Engineer: What is the target?

Analyst: A RinA family phage transcriptional regulator from Anaerococcus, or possibly one domain of it.

Engineer: The target sequence is: MGNITKDLKKDRDRKRCNAIKELLEVHGINLQLIDEYKKDINEQKEKATCIRSSLSNASPFKGAVIAKDDMLIKALDKVKDLESELKATKEEVQKIKKAIKSINDSLAKSIIMRVWVYRSDSLRALANEYGISKDTVWRKSDVALLSLYKKLIK

The starting design, a 72-residue minibinder, is: MRVFEFLLGVPWEDIERMDSRELRALLEGLSGRQKRRLRAAVRQYERSGSSSPEVQRTLAAMRYLLREIMAA

Predicted starting complex, target first:
Amino acid sequence: MGNITKDLKKDRDRKRCNAIKELLEVHGINLQLIDEYKKDINEQKEKATCIRSSLSNASPFKGAVIAKDDMLIKALDKVKDLESELKATKEEVQKIKKAIKSINDSLAKSIIMRVWVYRSDSLRALANEYGISKDTVWRKSDVALLSLYKKLIK
Amino acid sequence: MRVFEFLLGVPWEDIERMDSRELRALLEGLSGRQKRRLRAAVRQYERSGSSSPEVQRTLAAMRYLLREIMAA
């Protein structure tokens, strides 16, 4: 009876940790996309500025002016589309961002961000960096993941 | 591979079985934002290097096709 209940809780917690890890991975991808959108928007705005400057020196050839007007319209339409996608992505990340921000333990927050959101580090690498046992880092990771599960999924 | 099942709506085993035409059709059906998300996920998993050769081959096929589709 006690072994069955302990096994059921362990399995539940493992499934919950796995579910939140997937959510955090998508969150990391969305954060990367926000940076990509900002970069691409700036590039398209700079392209539009260059096209406008070129139009002030336009050739009397009508076809060249029309082609540059089309390029300007396309650049501005692209900026509009990218800004709409950026806004949608920012809205998608808001709840998860707030939940992670609420984590008081700085090591737990580092585990969440570096290991599960960005996937830039392993738990072992973090344990070595902080000079703490692997078991301590794994336990802090599980506690933080279950806490986020409760805030974001339950 | 569950991230890719979530992003594509298809079991990973089915993605691995697709030929080049089927995979292209799947990727072309994605919105621009969905394509960008998939591209980022592929880059992340290729960089990690922790996947089997079969998975890495599928990731490379998706990277190649996404590059062509998004450049067009």

Where is the site?

Analyst: On target helices spanning Asn18 to Asp40 and Leu82 to Glu92, where acidic residues surround hydrophobic ones such as Val26, Ile29 and Leu33. The binder faces it with helices 1 and 4. All structures and binding outcomes here are computed, not measured.

Engineer: Binder Arg37, in helix 4, packs against target Ile29 and Leu33 and forms a salt bridge with Glu92. Would R37D leave binding unaffected?

Analyst: No, predicted binding drops sharply, and the starting design remains the template. The complex has no reliable pose. Aspartate is probably too short to cover the hydrophobic pair, and brings negative charge to an acidic surface.

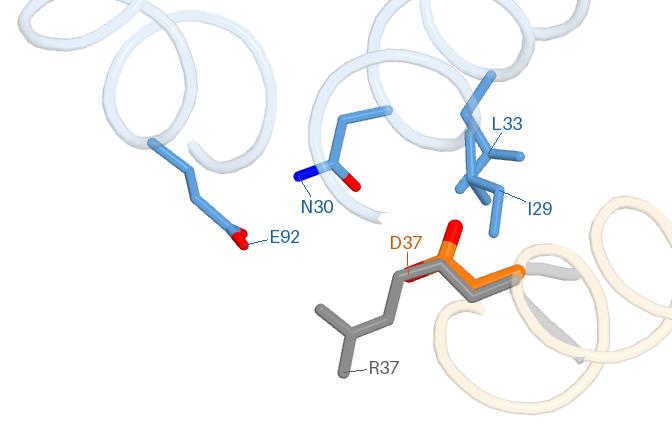
R37D laid onto the earlier pose near target Ile29, Leu33 and Glu92, with the old side chain gray, the new one orange and target residues blue. Throughout, dashed lines are the polar contacts of just the one model drawn; the description keeps to bonds found in a majority of the models.

Engineer: Binder Tyr45, also in helix 4, packs and hydrogen-bonds with target Glu25. Would Y45H make binding worse or better?

Analyst: Better, as modelled, so this becomes the template. Histidine keeps the hydrogen bond without the packing, and binder Arg36 no longer sits near the like-charged target Lys78. The smaller ring may let the helix settle more comfortably.

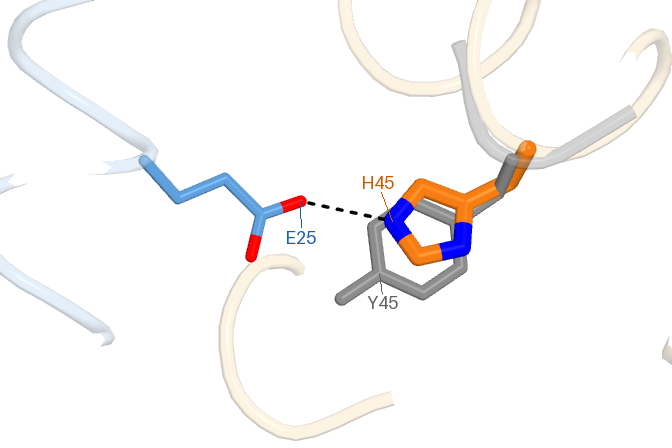
Y45H beside target Glu25.

Engineer: Binder Arg39 has a salt bridge with target Glu36. Does R39Q improve binding?

Analyst: No, it is predicted to be worse, so Arg39 stays. Glutamine makes no lasting contact, and binder Arg36 is again near target Lys78. Losing the charge pair is the likely cost.

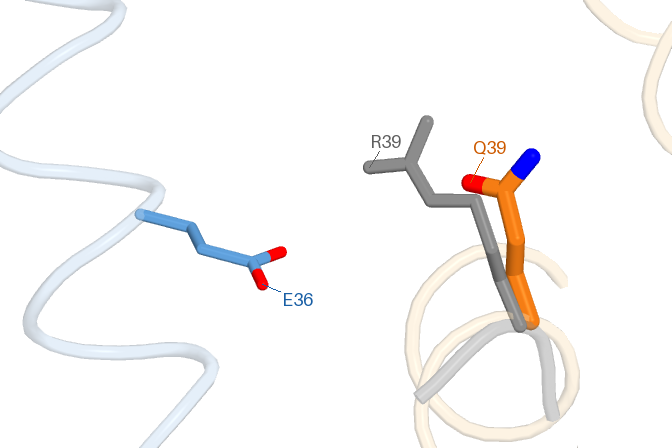
R39Q beside target Glu36.

Engineer: Back to binder Arg37, against target Ile29, Leu33 and Glu92. Does R37Q do anything to binding?

Analyst: Yes, it strengthens predicted binding and joins the template. Glutamine gives up the salt bridge but keeps the packing and hydrogen-bonds to target Asn30. Binder Arg2 also gains packing on target Asn18, and binder Gln44 a hydrogen bond to target Gln32. Unlike aspartate, glutamine seems to offer enough reach without charge repulsion.

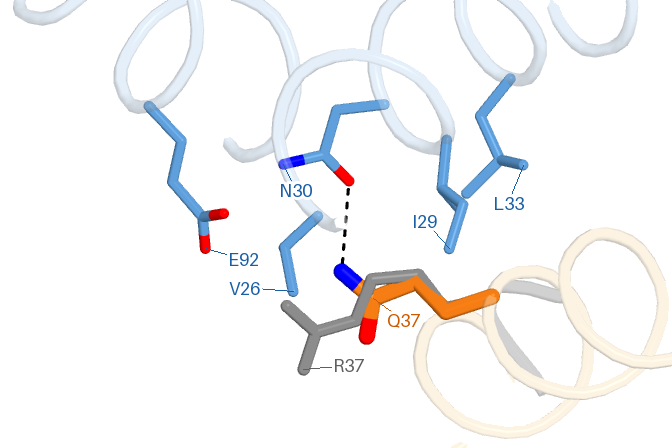
R37Q among target Ile29, Asn30, Leu33 and Glu92.

Engineer: Binder Gly32 grazes target Glu85, and binder Arg39 pairs with target Glu36. Is G32K/R39N worse than the template?

Analyst: Yes, far worse in the prediction, and it is dropped. Lys32 forms a salt bridge with target Asp81, but Asn39 holds no partner, and the contacts just gained by binder Arg2 and Gln44 disappear. This echoes R39Q, though either substitution could contribute.

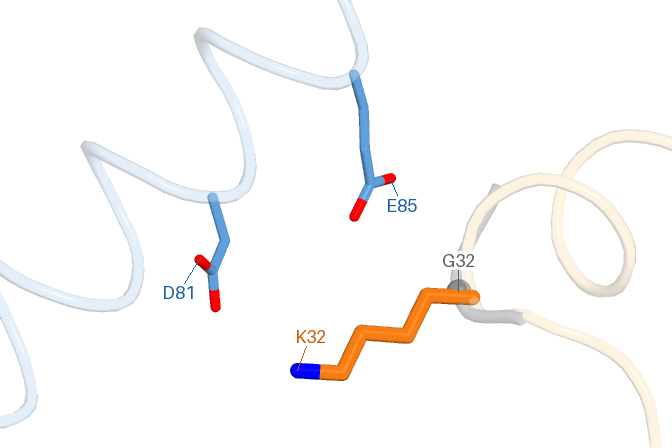
G32K near target Asp81 and Glu85.

Engineer: Binder Phe6, in helix 1, rests on target Glu22 and Val26. Would F6Y leave binding unaffected?

Analyst: Yes, essentially, as computed, so Phe6 stays. Tyrosine covers the same two residues, and its hydroxyl appears to add nothing.

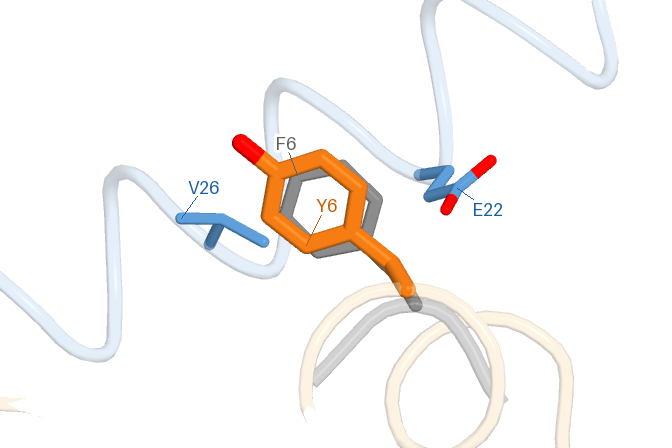
F6Y against target Glu22 and Val26.

Engineer: Binder Arg36 lies along target Leu33 and Tyr37 and pairs with Asp40. Would replacing it and Phe6, in F6M/R36L, be worse or better?

Analyst: Much worse, by prediction, and neither is kept. No dependable pose emerges. Leucine cannot pair with target Asp40, which may matter, but its effect can't be separated from the methionine's.

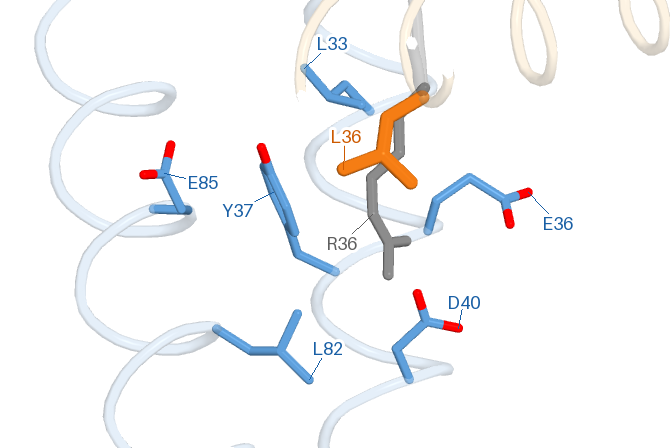
R36L near target Leu33, Tyr37 and Asp40.

Engineer: Binder Arg33 packs against target Glu85 and Ala88, hydrogen-bonds to Thr89 and pairs with Glu92. Binder Gln44 hydrogen-bonds to target Gln32. Does R33Q/Q44N make a better binder?

Analyst: Yes, it is predicted to, and both enter the template. Binder Gln33 hydrogen-bonds to target Thr89 and Glu92, while binder Asn44 keeps the bond to target Gln32. Shorter side chains may make these bonds with less loss of flexibility, but neither substitution can take the credit alone.

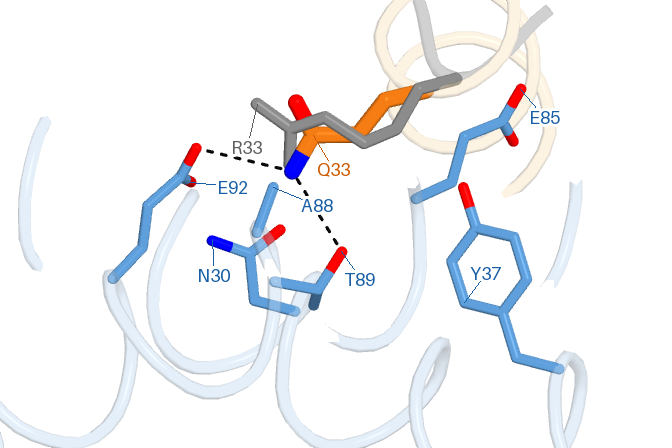
R33Q facing target Glu85, Ala88, Thr89 and Glu92.

Engineer: Binder Phe6 now rests on target Val26, and binder Gln33 bonds to target Thr89 and Glu92. Does F6M/Q33G do anything?

Analyst: Yes, it greatly weakens modelled binding, so the template stands. Methionine shifts to target Glu22, glycine only brushes target Leu33 and Tyr37, and binder Arg2 leaves target Asn18. Glycine loses both hydrogen bonds and may loosen the helix, though methionine could share the blame.

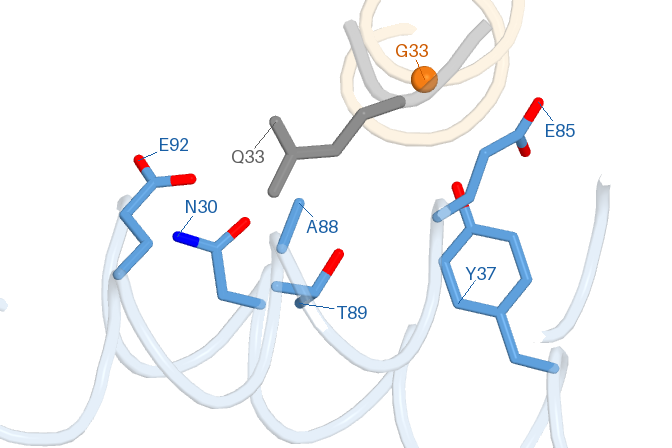
Q33G near target Tyr37, Thr89 and Glu92.

Engineer: Binder Gln37 covers target Ile29 and Leu33 and bonds to Asn30. Is binding worse after Q37A?

Analyst: Yes, predicted binding is far worse, so Gln37 stays. Alanine hardly reaches the hydrophobic pair and cannot bond to Asn30, and binder Arg2 again loses target Asn18. Together with the aspartate result, this suggests the position needs length.

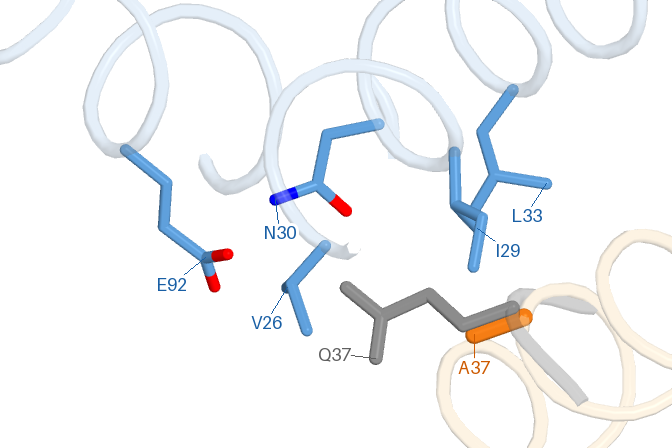
Q37A near target Ile29, Asn30 and Leu33.

Engineer: Would F6R, replacing the binder's ring on target Val26, leave binding unaffected?

Analyst: Yes, the prediction is about the same, and the template keeps Phe6. Arginine only skims target Glu22, Leu23 and Val26, so aromatic packing here seems dispensable.

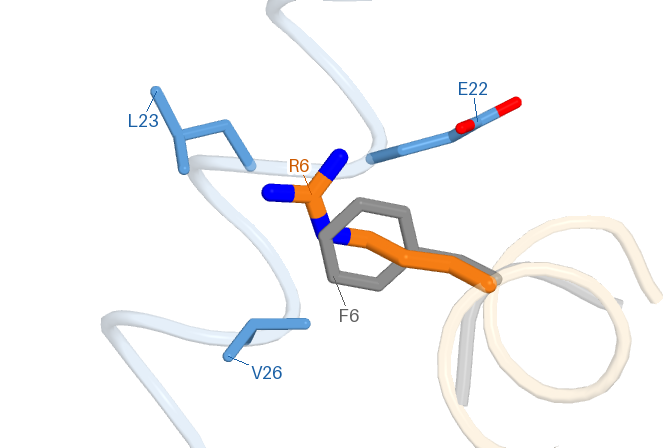
F6R near target Glu22, Leu23 and Val26.

Engineer: Binder Arg2, in helix 1, packs against target Asn18 and Glu22, with a salt bridge to the latter. Would R2H be worse or better?

Analyst: Neither, as modelled, and it isn't adopted. Histidine retains only the packing on Glu22, suggesting that this salt bridge contributes little.

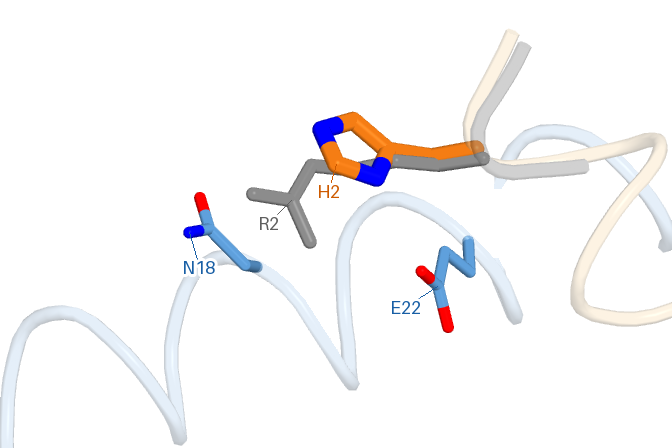
R2H beside target Asn18 and Glu22.

Engineer: Binder Ser48 in helix 4 and Ser51 in a loop have no stable target contacts. Does S48A/S51H improve binding?

Analyst: No, predicted binding is no different, and the serines stay. Neither replacement engages the target, which probably explains it.

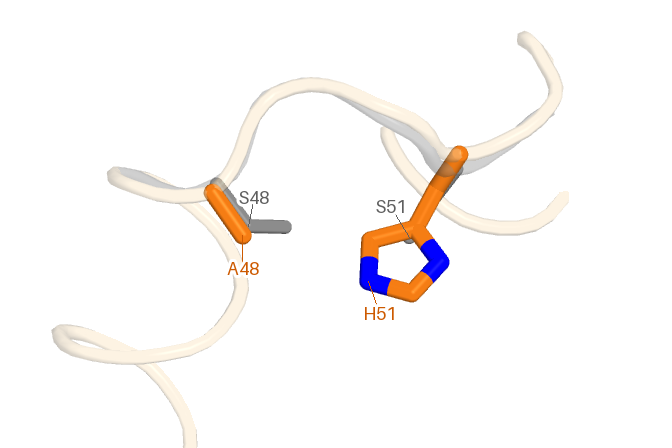
S48A/S51H, with no target residue close enough to draw.

Engineer: Binder Arg36 lies on target Leu33 and Tyr37, now pairing with both Glu36 and Asp40. Does R36P do anything?

Analyst: Yes, it weakens predicted binding severely and is discarded. Proline keeps only target Leu33. Binder Arg2 also loses its salt bridge, Gln33 its bond to target Thr89, and Gln37 its packing on target Leu33. Proline lacks a backbone amide hydrogen, so it probably distorts helix 4.

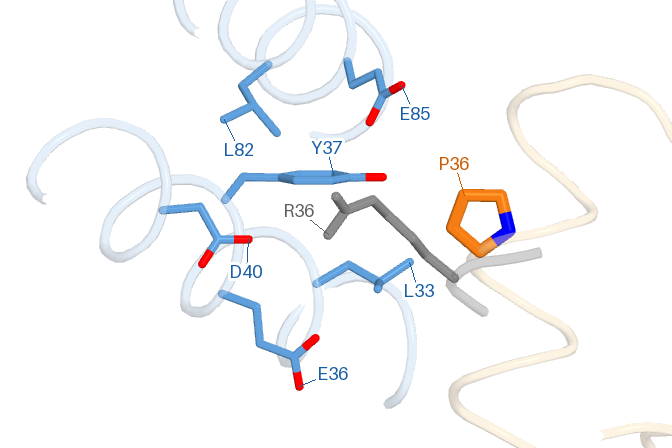
R36P near target Leu33, Glu36, Tyr37 and Asp40.

Engineer: Binder Gln33 bonds to target Thr89 and Glu92, and binder Asn44 to target Gln32. Is Q33R/N44L worse than the template?

Analyst: Yes, it is expected to bind worse, so both amides stay. Arginine packs against target Glu85, Ala88 and Thr89, bonds to Thr89 and regains the Glu92 salt bridge, while leucine scarcely meets target Gln32. The lost hydrogen bond there may matter, but so may the returning arginine.

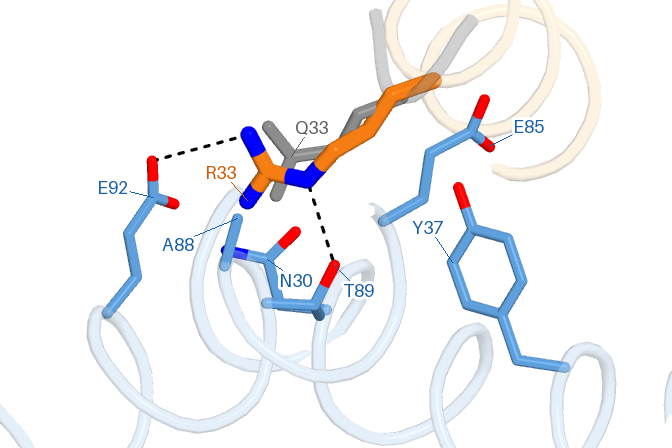
Q33R facing target Glu85, Ala88, Thr89 and Glu92.

Engineer: Binder Arg2 contacts target Asn18 and Glu22, and binder Arg36 contacts target Leu33, Glu36, Tyr37 and Asp40. Would R2S/R36Y leave binding unaffected?

Analyst: Yes, essentially, in the prediction, so the template is unchanged. Serine keeps only packing on target Glu22. Tyrosine packs against all four of Arg36's partners plus target Leu82, and hydrogen-bonds to Asp40. Binder Phe6 gains target Glu22, and binder Arg39 a salt bridge to target Asp40. These gains may offset the lost charge pairs.

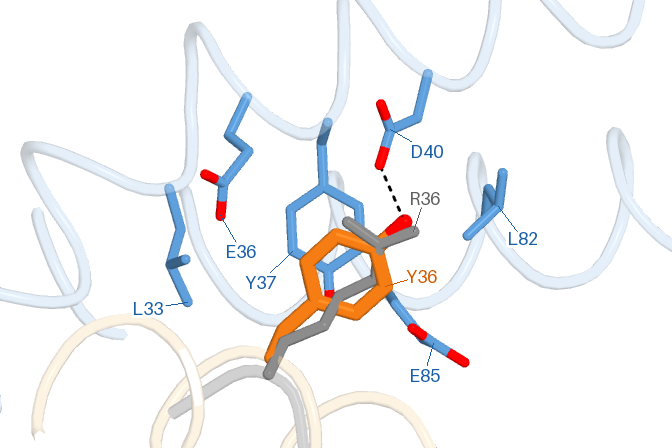
R36Y among target Leu33, Glu36, Tyr37, Asp40 and Leu82.

Engineer: Which design is best overall?

Analyst: The one carrying R33Q/R37Q/Q44N/Y45H, which has a confidently modelled interface and is predicted to bind far better than the start. Its sequence is: MRVFEFLLGVPWEDIERMDSRELRALLEGLSGQQKRQLRAAVRNHERSGSSSPEVQRTLAAMRYLLREIMAA

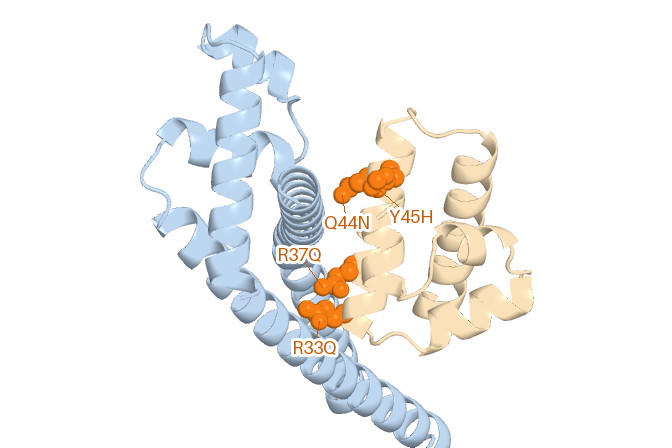
The final complex, with the target pale blue, the binder pale orange and side chains that differ from the start as orange spheres.

Engineer: What does this target want from a binder?

Analyst: The predictions favor an intact helix 4 carrying the interface. Binder position 37 suits glutamine, long enough to cover target Ile29 and Leu33 and able to bond to Asn30. Position 36 suits a large side chain that spans target Leu33 and Tyr37 and bonds to Asp40: arginine, or possibly tyrosine. Position 39 favors arginine against target Glu36, which binder Arg43 also pairs with, though that residue was never varied. Hydrogen bonds are favored from binder Gln33 to target Thr89 and Glu92, from Asn44 to target Gln32, and from His45 to target Glu25. Despite the acidic site, more salt bridges do not always improve predicted binding.

In helix 1, position 2 tolerates histidine and position 6 tyrosine or arginine. The predictions argue against aspartate or alanine at 37, proline at 36 and neutral amides at 39. Glycine at 33, leucine at 36 or 44 and methionine at 6 are also suspect, though they appear only in paired substitutions.